# A nanobody against phosphohistidine phosphatase

A loop glycine, with no side chain to cover its backbone, marks this site on a phosphohistidine phosphatase from Gammaproteobacteria.

Target sequence: MLTQPGNRRKLLLIRHAKSSWKFPQLHDHDRPLNRRGERDSLTMARHLAEQDEALDVIFSSTAIRALDFAQLLSEFSGVSLVPDLSFYTFDADELLELLRNLPDSALRVAIVGHNPAITRVVNQLTRAALTNVPTAGIVAIDCMMESWGEIGESAENSQMAWYYTPKILRHAR

Starting nanobody: QVQLQESGGGLVQPGGSLRLSCAASGSTSGIRSMGWYRQPPGKQREWVATITNRGITFYADSVKGRFAISRDNAKNTVYLQMNDLKPEDTAVYYCNANKRGSQSWGQGTQVTVSS

Here is the predicted structure of the unmutated complex.
Amino acid sequence: MLTQPGNRRKLLLIRHAKSSWKFPQLHDHDRPLNRRGERDSLTMARHLAEQDEALDVIFSSTAIRALDFAQLLSEFSGVSLVPDLSFYTFDADELLELLRNLPDSALRVAIVGHNPAITRVVNQLTRAALTNVPTAGIVAIDCMMESWGEIGESAENSQMAWYYTPKILRHAR
Amino acid sequence: QVQLQESGGGLVQPGGSLRLSCAASGSTSGIRSMGWYRQPPGKQREWVATITNRGITFYADSVKGRFAISRDNAKNTVYLQMNDLKPEDTAVYYCNANKRGSQSWGQGTQVTVSS
Repeated sequence: MLTQPGNRRKLLLIRHAKSSWKFPQLHDHDRPLNRRGERDSLTMARHLAEQDEALDVIFSSTAIRALDFAQLLSEFSGVSLVPDLSFYTFDADELLELLRNLPDSALRVAIVGHNPAITRVVNQLTRAALTNVPTAGIVAIDCMMESWGEIGESAENSQMAWYYTPKILRHAR
Repeated sequence: QVQLQESGGGLVQPGGSLRLSCAASGSTSGIRSMGWYRQPPGKQREWVATITNRGITFYADSVKGRFAISRDNAKNTVYLQMNDLKPEDTAVYYCNANKRGSQSWGQGTQVTVSS
């Protein structure tokens, strides 16, 4: 079954890796990864590269815990990283609006962001009943739409393609 | 390894234009994207523009509508056309190339926008 160009889109919604709480003087935006977050970032960056999703771009929150993970995702996959302060949001409605404004020429897009926005948008788009997308979790969503502006208009035009977490990968070894 | 050489920087008046070039050499097969970053005086390096191997372009909000990134595949060269330059565009501009498993950076070219 051949679809029209631009009808098939892929969205990866990715939660930042685990951060440290050892530096209470830092603003939230500036909290670094902890050691688990560093290890998980490498594991998941390698895994994403092995999936070979042919992503066009990775957008990331500028928060350090997101950006440091996104840098590894970019390096391992060879996919361009676009840091964008707008993705430093915890609100699902704000995230959904950002997705609607993604450039239509980019068909396969990854977003590195924050909960609860990531989890709630995943559930809204895929009808999954996830309690929580854990840190460094990656949800891939197939989107049958001609424009990102259609995202979230119907649960029928998007569905989960796959979902990996550091915990899942440890058990699959 | 990929080697990157920037050129085209210089001094220009506000409202002026400048065209940066970045020539890639060495192991250039497998490059998935190239782009430009800049480091303003006393500030962190910030992303400016990207072009992918499929010709898709992305721009930072601060330069959208004023800058245009393009590529000449025959020369393995990426260009940044900078129009309507402002003093806040003053920075060292770095070229970047991404391959699976590696990033390459140029040494930078200075752009100064001053009356």

Numbering runs sequentially along each chain, without an antibody scheme. Every mutation is in the nanobody, and each mutant is compared with its parent, the best design so far. The structures are computed, so read every binding effect as a prediction, not a measurement.

## N98M

Q: Asn98 in CDR3 rests against target Gly78. Where does N98M stand relative to the parent?

A: Ahead in predicted binding, so it becomes the parent. Met98 keeps the contact, although binder Gln103 stops touching target Glu75. A flexible, nonpolar side chain may cover the glycine better than an amide does.

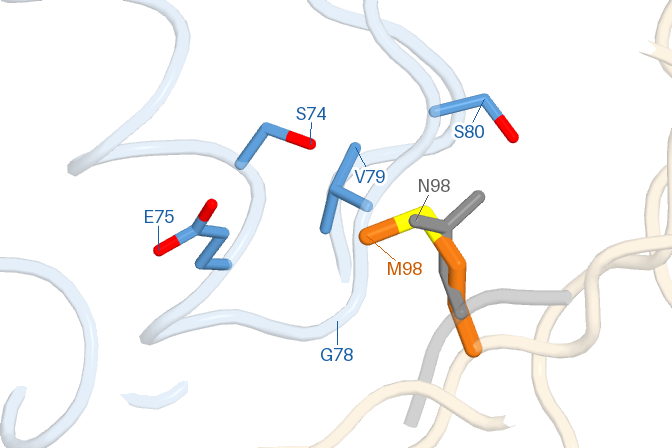
N98M near target Gly78 and Ser80, with the old side chain gray, the new one orange and target residues blue. The close-ups each come from a single predicted structure, whose polar contacts are dashed; the text follows the consensus of the predictions, so the two can differ.

## S33T

Q: Ser33 in CDR1 hydrogen-bonds to target Ser80. Does S33T favor or disfavor binding?

A: It strongly disfavors predicted binding, and the complex cannot be modeled reliably. Threonine retains a hydroxyl, so the contacts do not explain the drop.

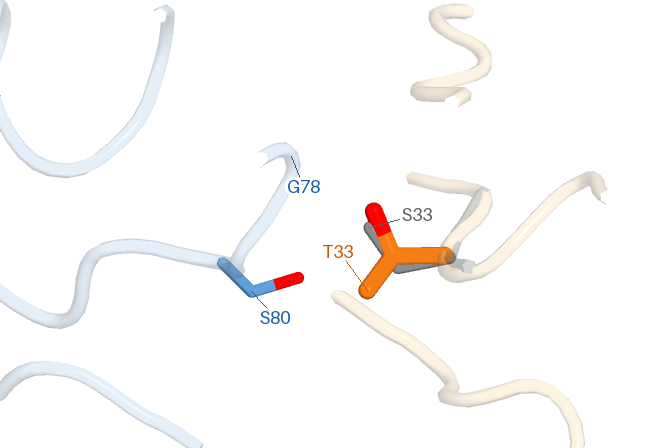
S33T overlaid on the parent's pose, beside target Gly78 and Ser80.

## S33N

Q: What is the verdict on S33N, which replaces the same partner of target Ser80 with an amide?

A: Unfavorable; predicted binding falls sharply, with no dependable placement. Asparagine may hold its polar atoms at an unsuitable reach for this loop.

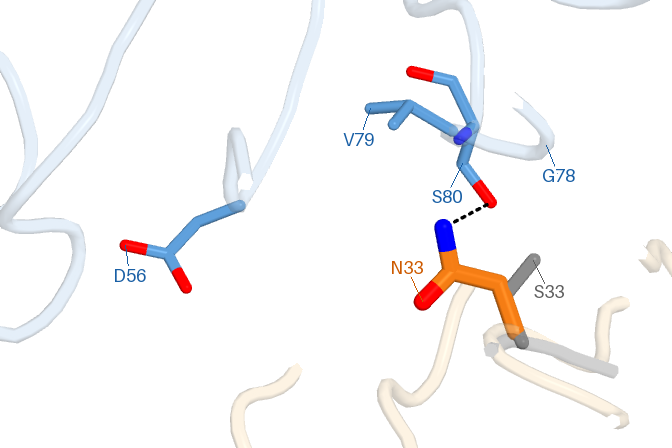
S33N near target Gly78, Val79 and Ser80.

## S33T, N53D and G101L

Q: Ser33 bonds to target Ser80, Asn53 in CDR2 has no lasting contact, and Gly101 in CDR3 makes backbone hydrogen bonds with target Glu75 and Phe76. Would S33T, N53D and G101L together disrupt binding?

A: No, they greatly enhance predicted binding, and all three carry forward. Thr33 hydrogen-bonds to the target's Gly78 backbone and touches Ser80, while Asp53 stays unengaged. Leu101 keeps the backbone bond to target Phe76 and also lies against that residue. Binder Thr50 gains a hydrogen bond to target Ser80, and binder Arg100 shifts from target Ser77 to Ala49.

Added hydrophobic contact plausibly helps, but no single mutation can take the credit. Since S33T alone fares badly, its effect appears to depend on its companions.

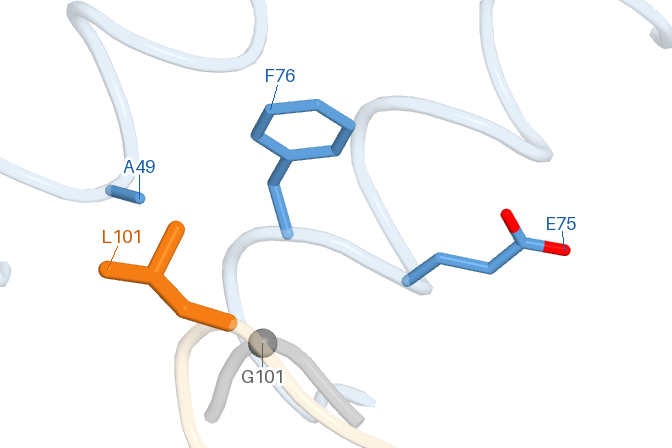
G101L beside target Ala49, Glu75 and Phe76.

## L101N

Q: Leu101 meets target Phe76 through packing and a backbone bond. Where does L101N stand?

A: Far behind the parent in predicted binding, with an uncertain pose. Asparagine is similar in size but polar, suggesting that leucine's hydrophobicity matters here.

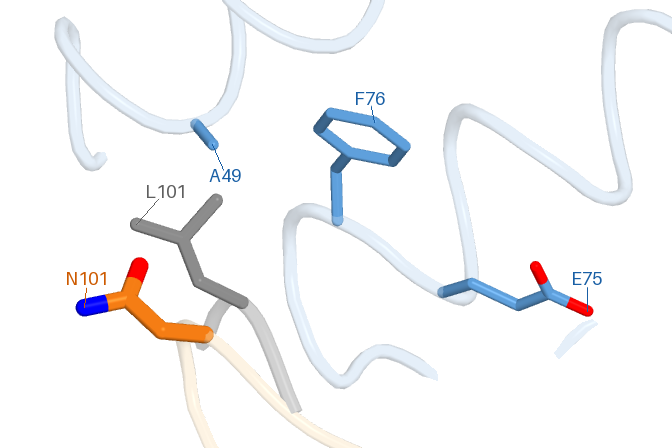
L101N overlaid on the parent's pose, near target Ala49 and Phe76.

## F58Y, R100S and L101Y

Q: Phe58 in CDR2 touches target Val57, Ser80 and Val82; Arg100 and Leu101 touch target Ala49 and Phe76, respectively. Do F58Y, R100S and L101Y favor or disfavor binding?

A: They heavily disfavor it in the model, which finds no convincing arrangement. Hydroxyls at nonpolar contacts or the loss of arginine's reach could be responsible.

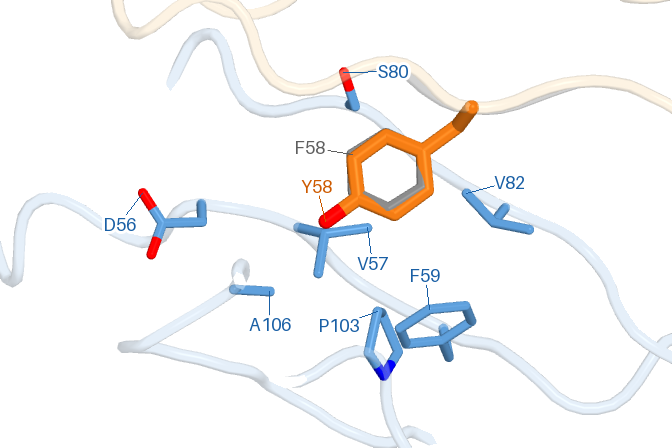
F58Y overlaid on the parent's pose, near target Val57, Ser80 and Val82.

## I56L

Q: Ile56 in CDR2 leans on target Asp56. What verdict does I56L earn?

A: Favorable; predicted binding goes up, and this is the new parent. Leu56 reaches target Ser105 and Ala106 as well as Asp56, and binder Leu101 adds contact with target Ala49. Moving the branch farther from the backbone probably improves the fit.

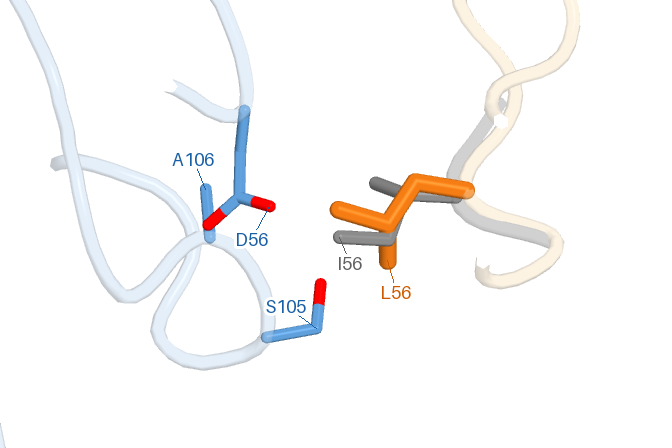
I56L beside target Asp56, Ser105 and Ala106.

## M98V

Q: Met98 covers target Gly78. Would M98V disrupt binding?

A: Yes, predicted binding is badly disrupted, and the nanobody's position becomes unclear. Short, branched valine may be unable to reach across the glycine.

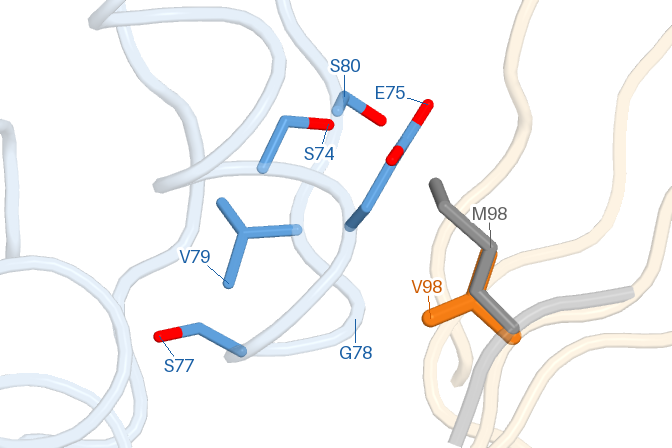
M98V overlaid on the parent's pose, near target Ser77, Gly78 and Val79.

## L56F

Q: Leu56 sits against target Asp56, Ser105 and Ala106. How does L56F compare with the parent?

A: It is predicted to fall far behind, without a trustworthy pose. Both residues are hydrophobic, so the ring's bulk and shape are the likelier problem.

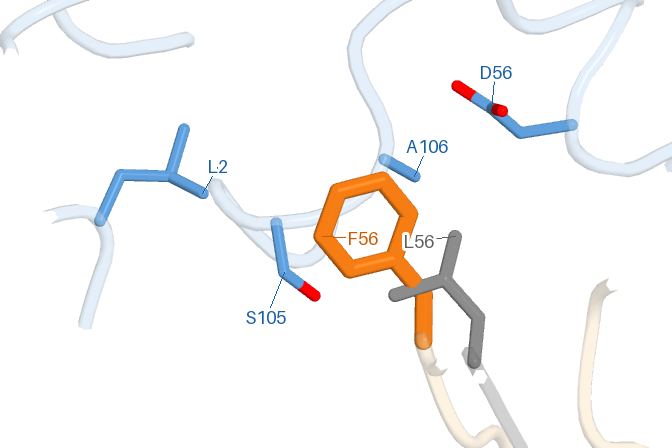
L56F near target Asp56, Ser105 and Ala106.

## R54S, R100P and L101V

Q: Arg54 in CDR2 forms a salt bridge with target Asp56, Arg100 bonds to the target's Ala49 backbone, and Leu101 touches target Ala49 and Phe76. Do R54S, R100P and L101V favor or disfavor binding?

A: They strongly disfavor computed binding, and no reliable complex emerges. Serine removes a charge, proline constrains the loop and valine shortens the reach; any of these could contribute.

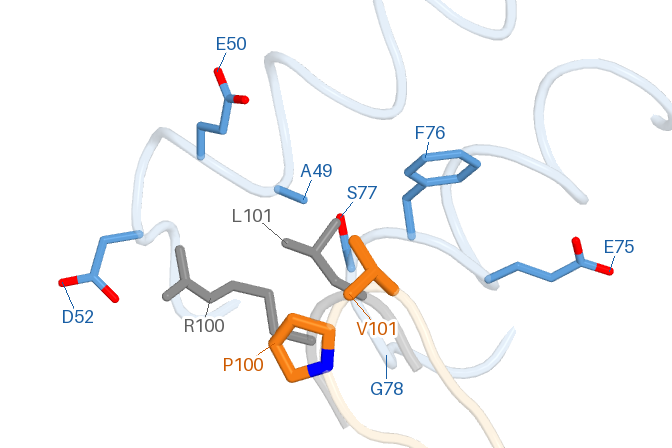
R100P and L101V near target Ala49, Asp52 and Phe76.

## K99F

Q: Lys99 in CDR3 only grazes the target from Glu75 to Gly78. What is the verdict on K99F?

A: Neutral; predicted binding is about flat, and the parent keeps lysine. Phe99 skims the same stretch just as lightly, probably explaining why such different chemistry matters so little.

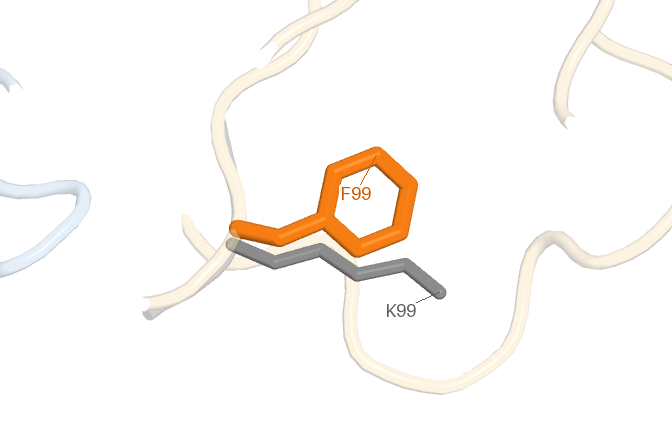
K99F, with no target residue close enough to draw.

## R32Y, R54V and L56I

Q: Arg32 in CDR1 forms a salt bridge with target Asp52, bonds to the Ser77 backbone and touches Gly78. Binder Arg54 pairs with target Asp56, and Leu56 contacts target Asp56, Ser105 and Ala106. Would R32Y, R54V and L56I disrupt binding?

A: Yes, severely, according to the prediction, which leaves the pose unresolved. Removing the salt bridges likely compounds the return to the less favored isoleucine.

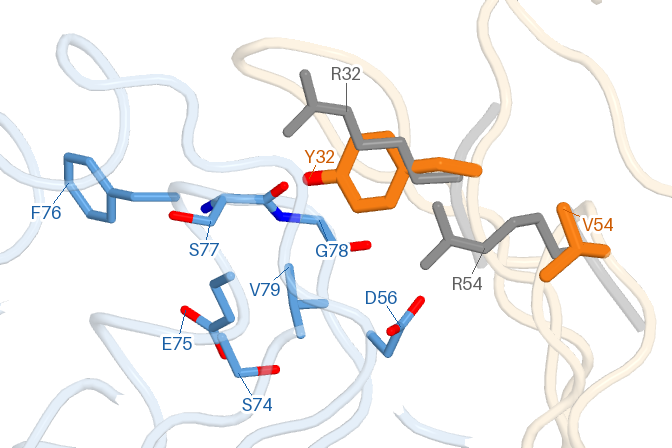
R32Y and R54V overlaid on the parent's pose, near target Asp56, Ser77 and Gly78.

## R100T

Q: Arg100 lies against target Ala49 and hydrogen-bonds to its backbone. Where does R100T stand?

A: Far behind the parent in modeled binding, with doubtful placement. Threonine is probably too short to replace that bond, and it lacks positive charge near target Glu50 and Asp52.

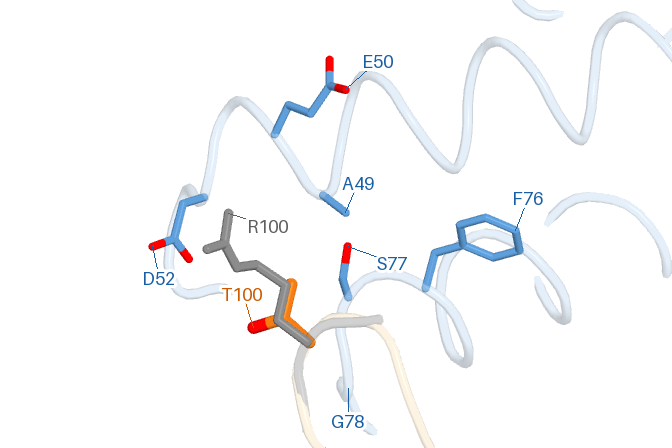
R100T overlaid on the parent's pose, near target Ala49, Glu50 and Asp52.

## L56Y, F58Q and L101W

Q: Leu56 meets target Asp56, Ser105 and Ala106; Phe58 meets target Val57 and Val82; Leu101 meets target Ala49 and Phe76. Do L56Y, F58Q and L101W favor or disfavor binding?

A: They greatly disfavor predicted binding, leaving no credible pose. Large rings may crowd the leucine sites, while glutamine offers the valines less hydrophobic surface, but these effects cannot be separated.

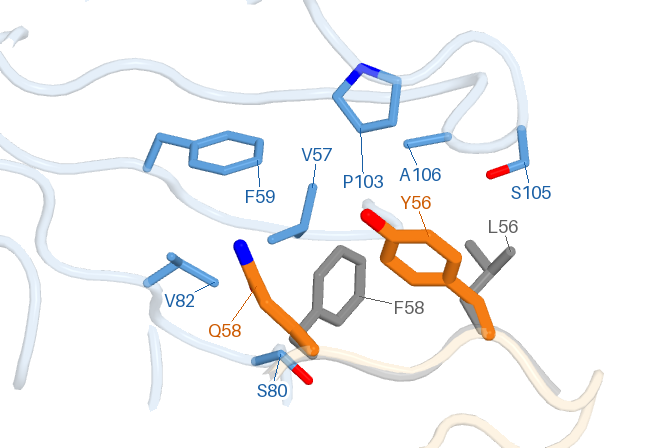
F58Q and L56Y overlaid on the parent's pose, near target Val57, Val82 and Ala106.

## T33H

Q: Thr33 bonds to the target's Gly78 backbone and touches Ser80. What verdict does T33H receive?

A: Unfavorable; expected binding drops steeply, and the interface is uncertain. Histidine may be too bulky where a small hydroxyl-bearing residue fits.

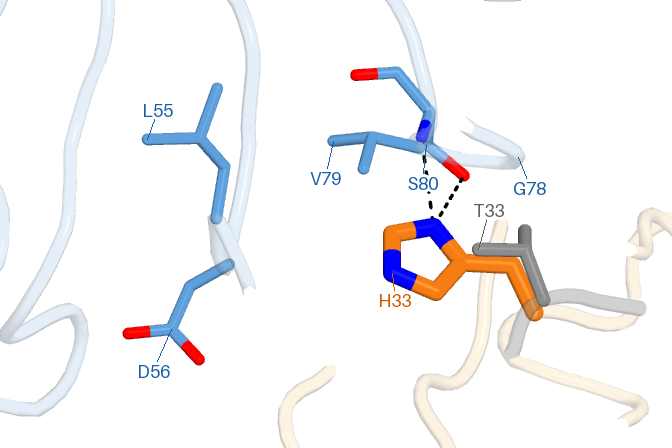
T33H near target Asp56, Gly78 and Ser80.

## F58I

Q: Phe58 rests on target Val57 and Val82. Would F58I disrupt binding?

A: Yes, the predicted loss is large, with no dependable pose. Hydrophobicity alone seems insufficient; the broad ring may span the valines better.

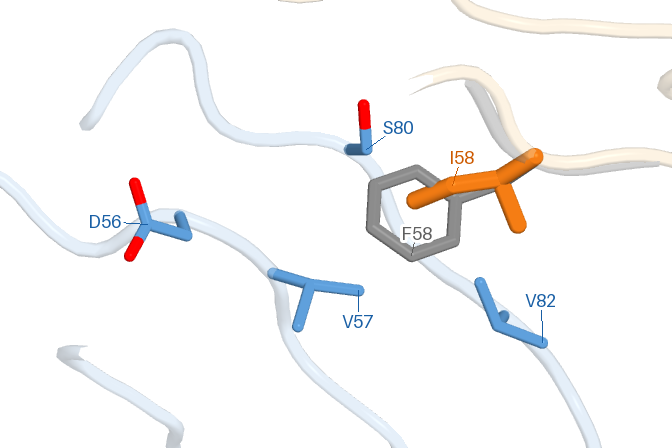
F58I overlaid on the parent's pose, near target Val57 and Val82.

## M98F

Q: Met98 lies over target Gly78. Where does M98F stand against the parent?

A: Far behind in predicted binding, and its placement is unreliable. A rigid ring probably cannot follow this surface as methionine does.

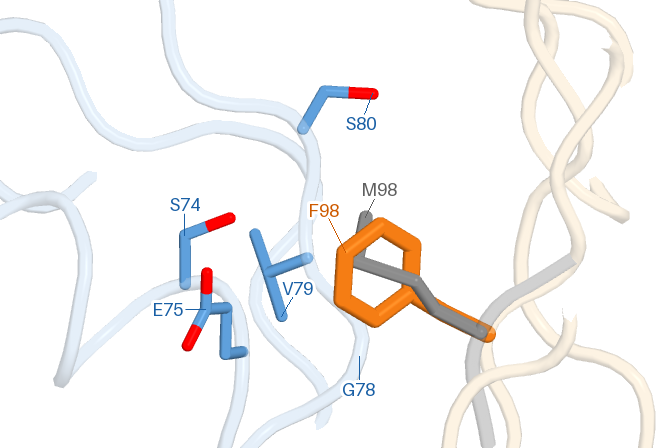
M98F overlaid on the parent's pose, near target Ser74, Gly78 and Ser80.

## What this target wants

The best design carries S33T, N53D, I56L, N98M and G101L. It is predicted to bind far better than the starting nanobody, with a confidently modeled interface.

Final nanobody: QVQLQESGGGLVQPGGSLRLSCAASGSTSGIRTMGWYRQPPGKQREWVATITDRGLTFYADSVKGRFAISRDNAKNTVYLQMNDLKPEDTAVYYCNAMKRLSQSWGQGTQVTVSS

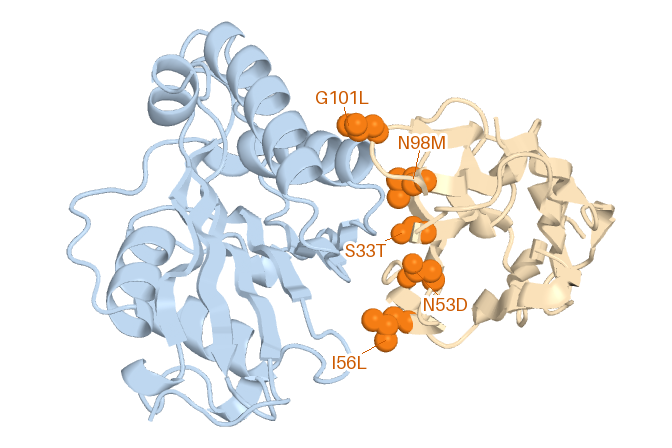
The final complex, with the target pale blue, the binder pale orange and side chains that differ from the start as orange spheres.

The predictions favor close cover of the target's Gly78 loop, with flexible methionine at binder position 98 and small hydroxyl-bearing residues at 33 and 50. Threonine at 33 is supported only alongside N53D and G101L.

Around that center, they favor binder leucines at 56 and 101 and phenylalanine at 58, while framework Trp47, never varied, rests on target Val82 and Pro83. Binder arginines at 32, 54 and 100 engage target Asp52, Asp56 and the Ala49 backbone, respectively, though only Arg100 is tested alone. Binder position 99 appears tolerant.

The predictions argue against rings at binder positions 33, 56 and 98, asparagine at 33 or 101, and side chains that branch next to the backbone at 56, 58, 98 and 100. At the nonpolar contacts, shape appears to matter as much as hydrophobicity.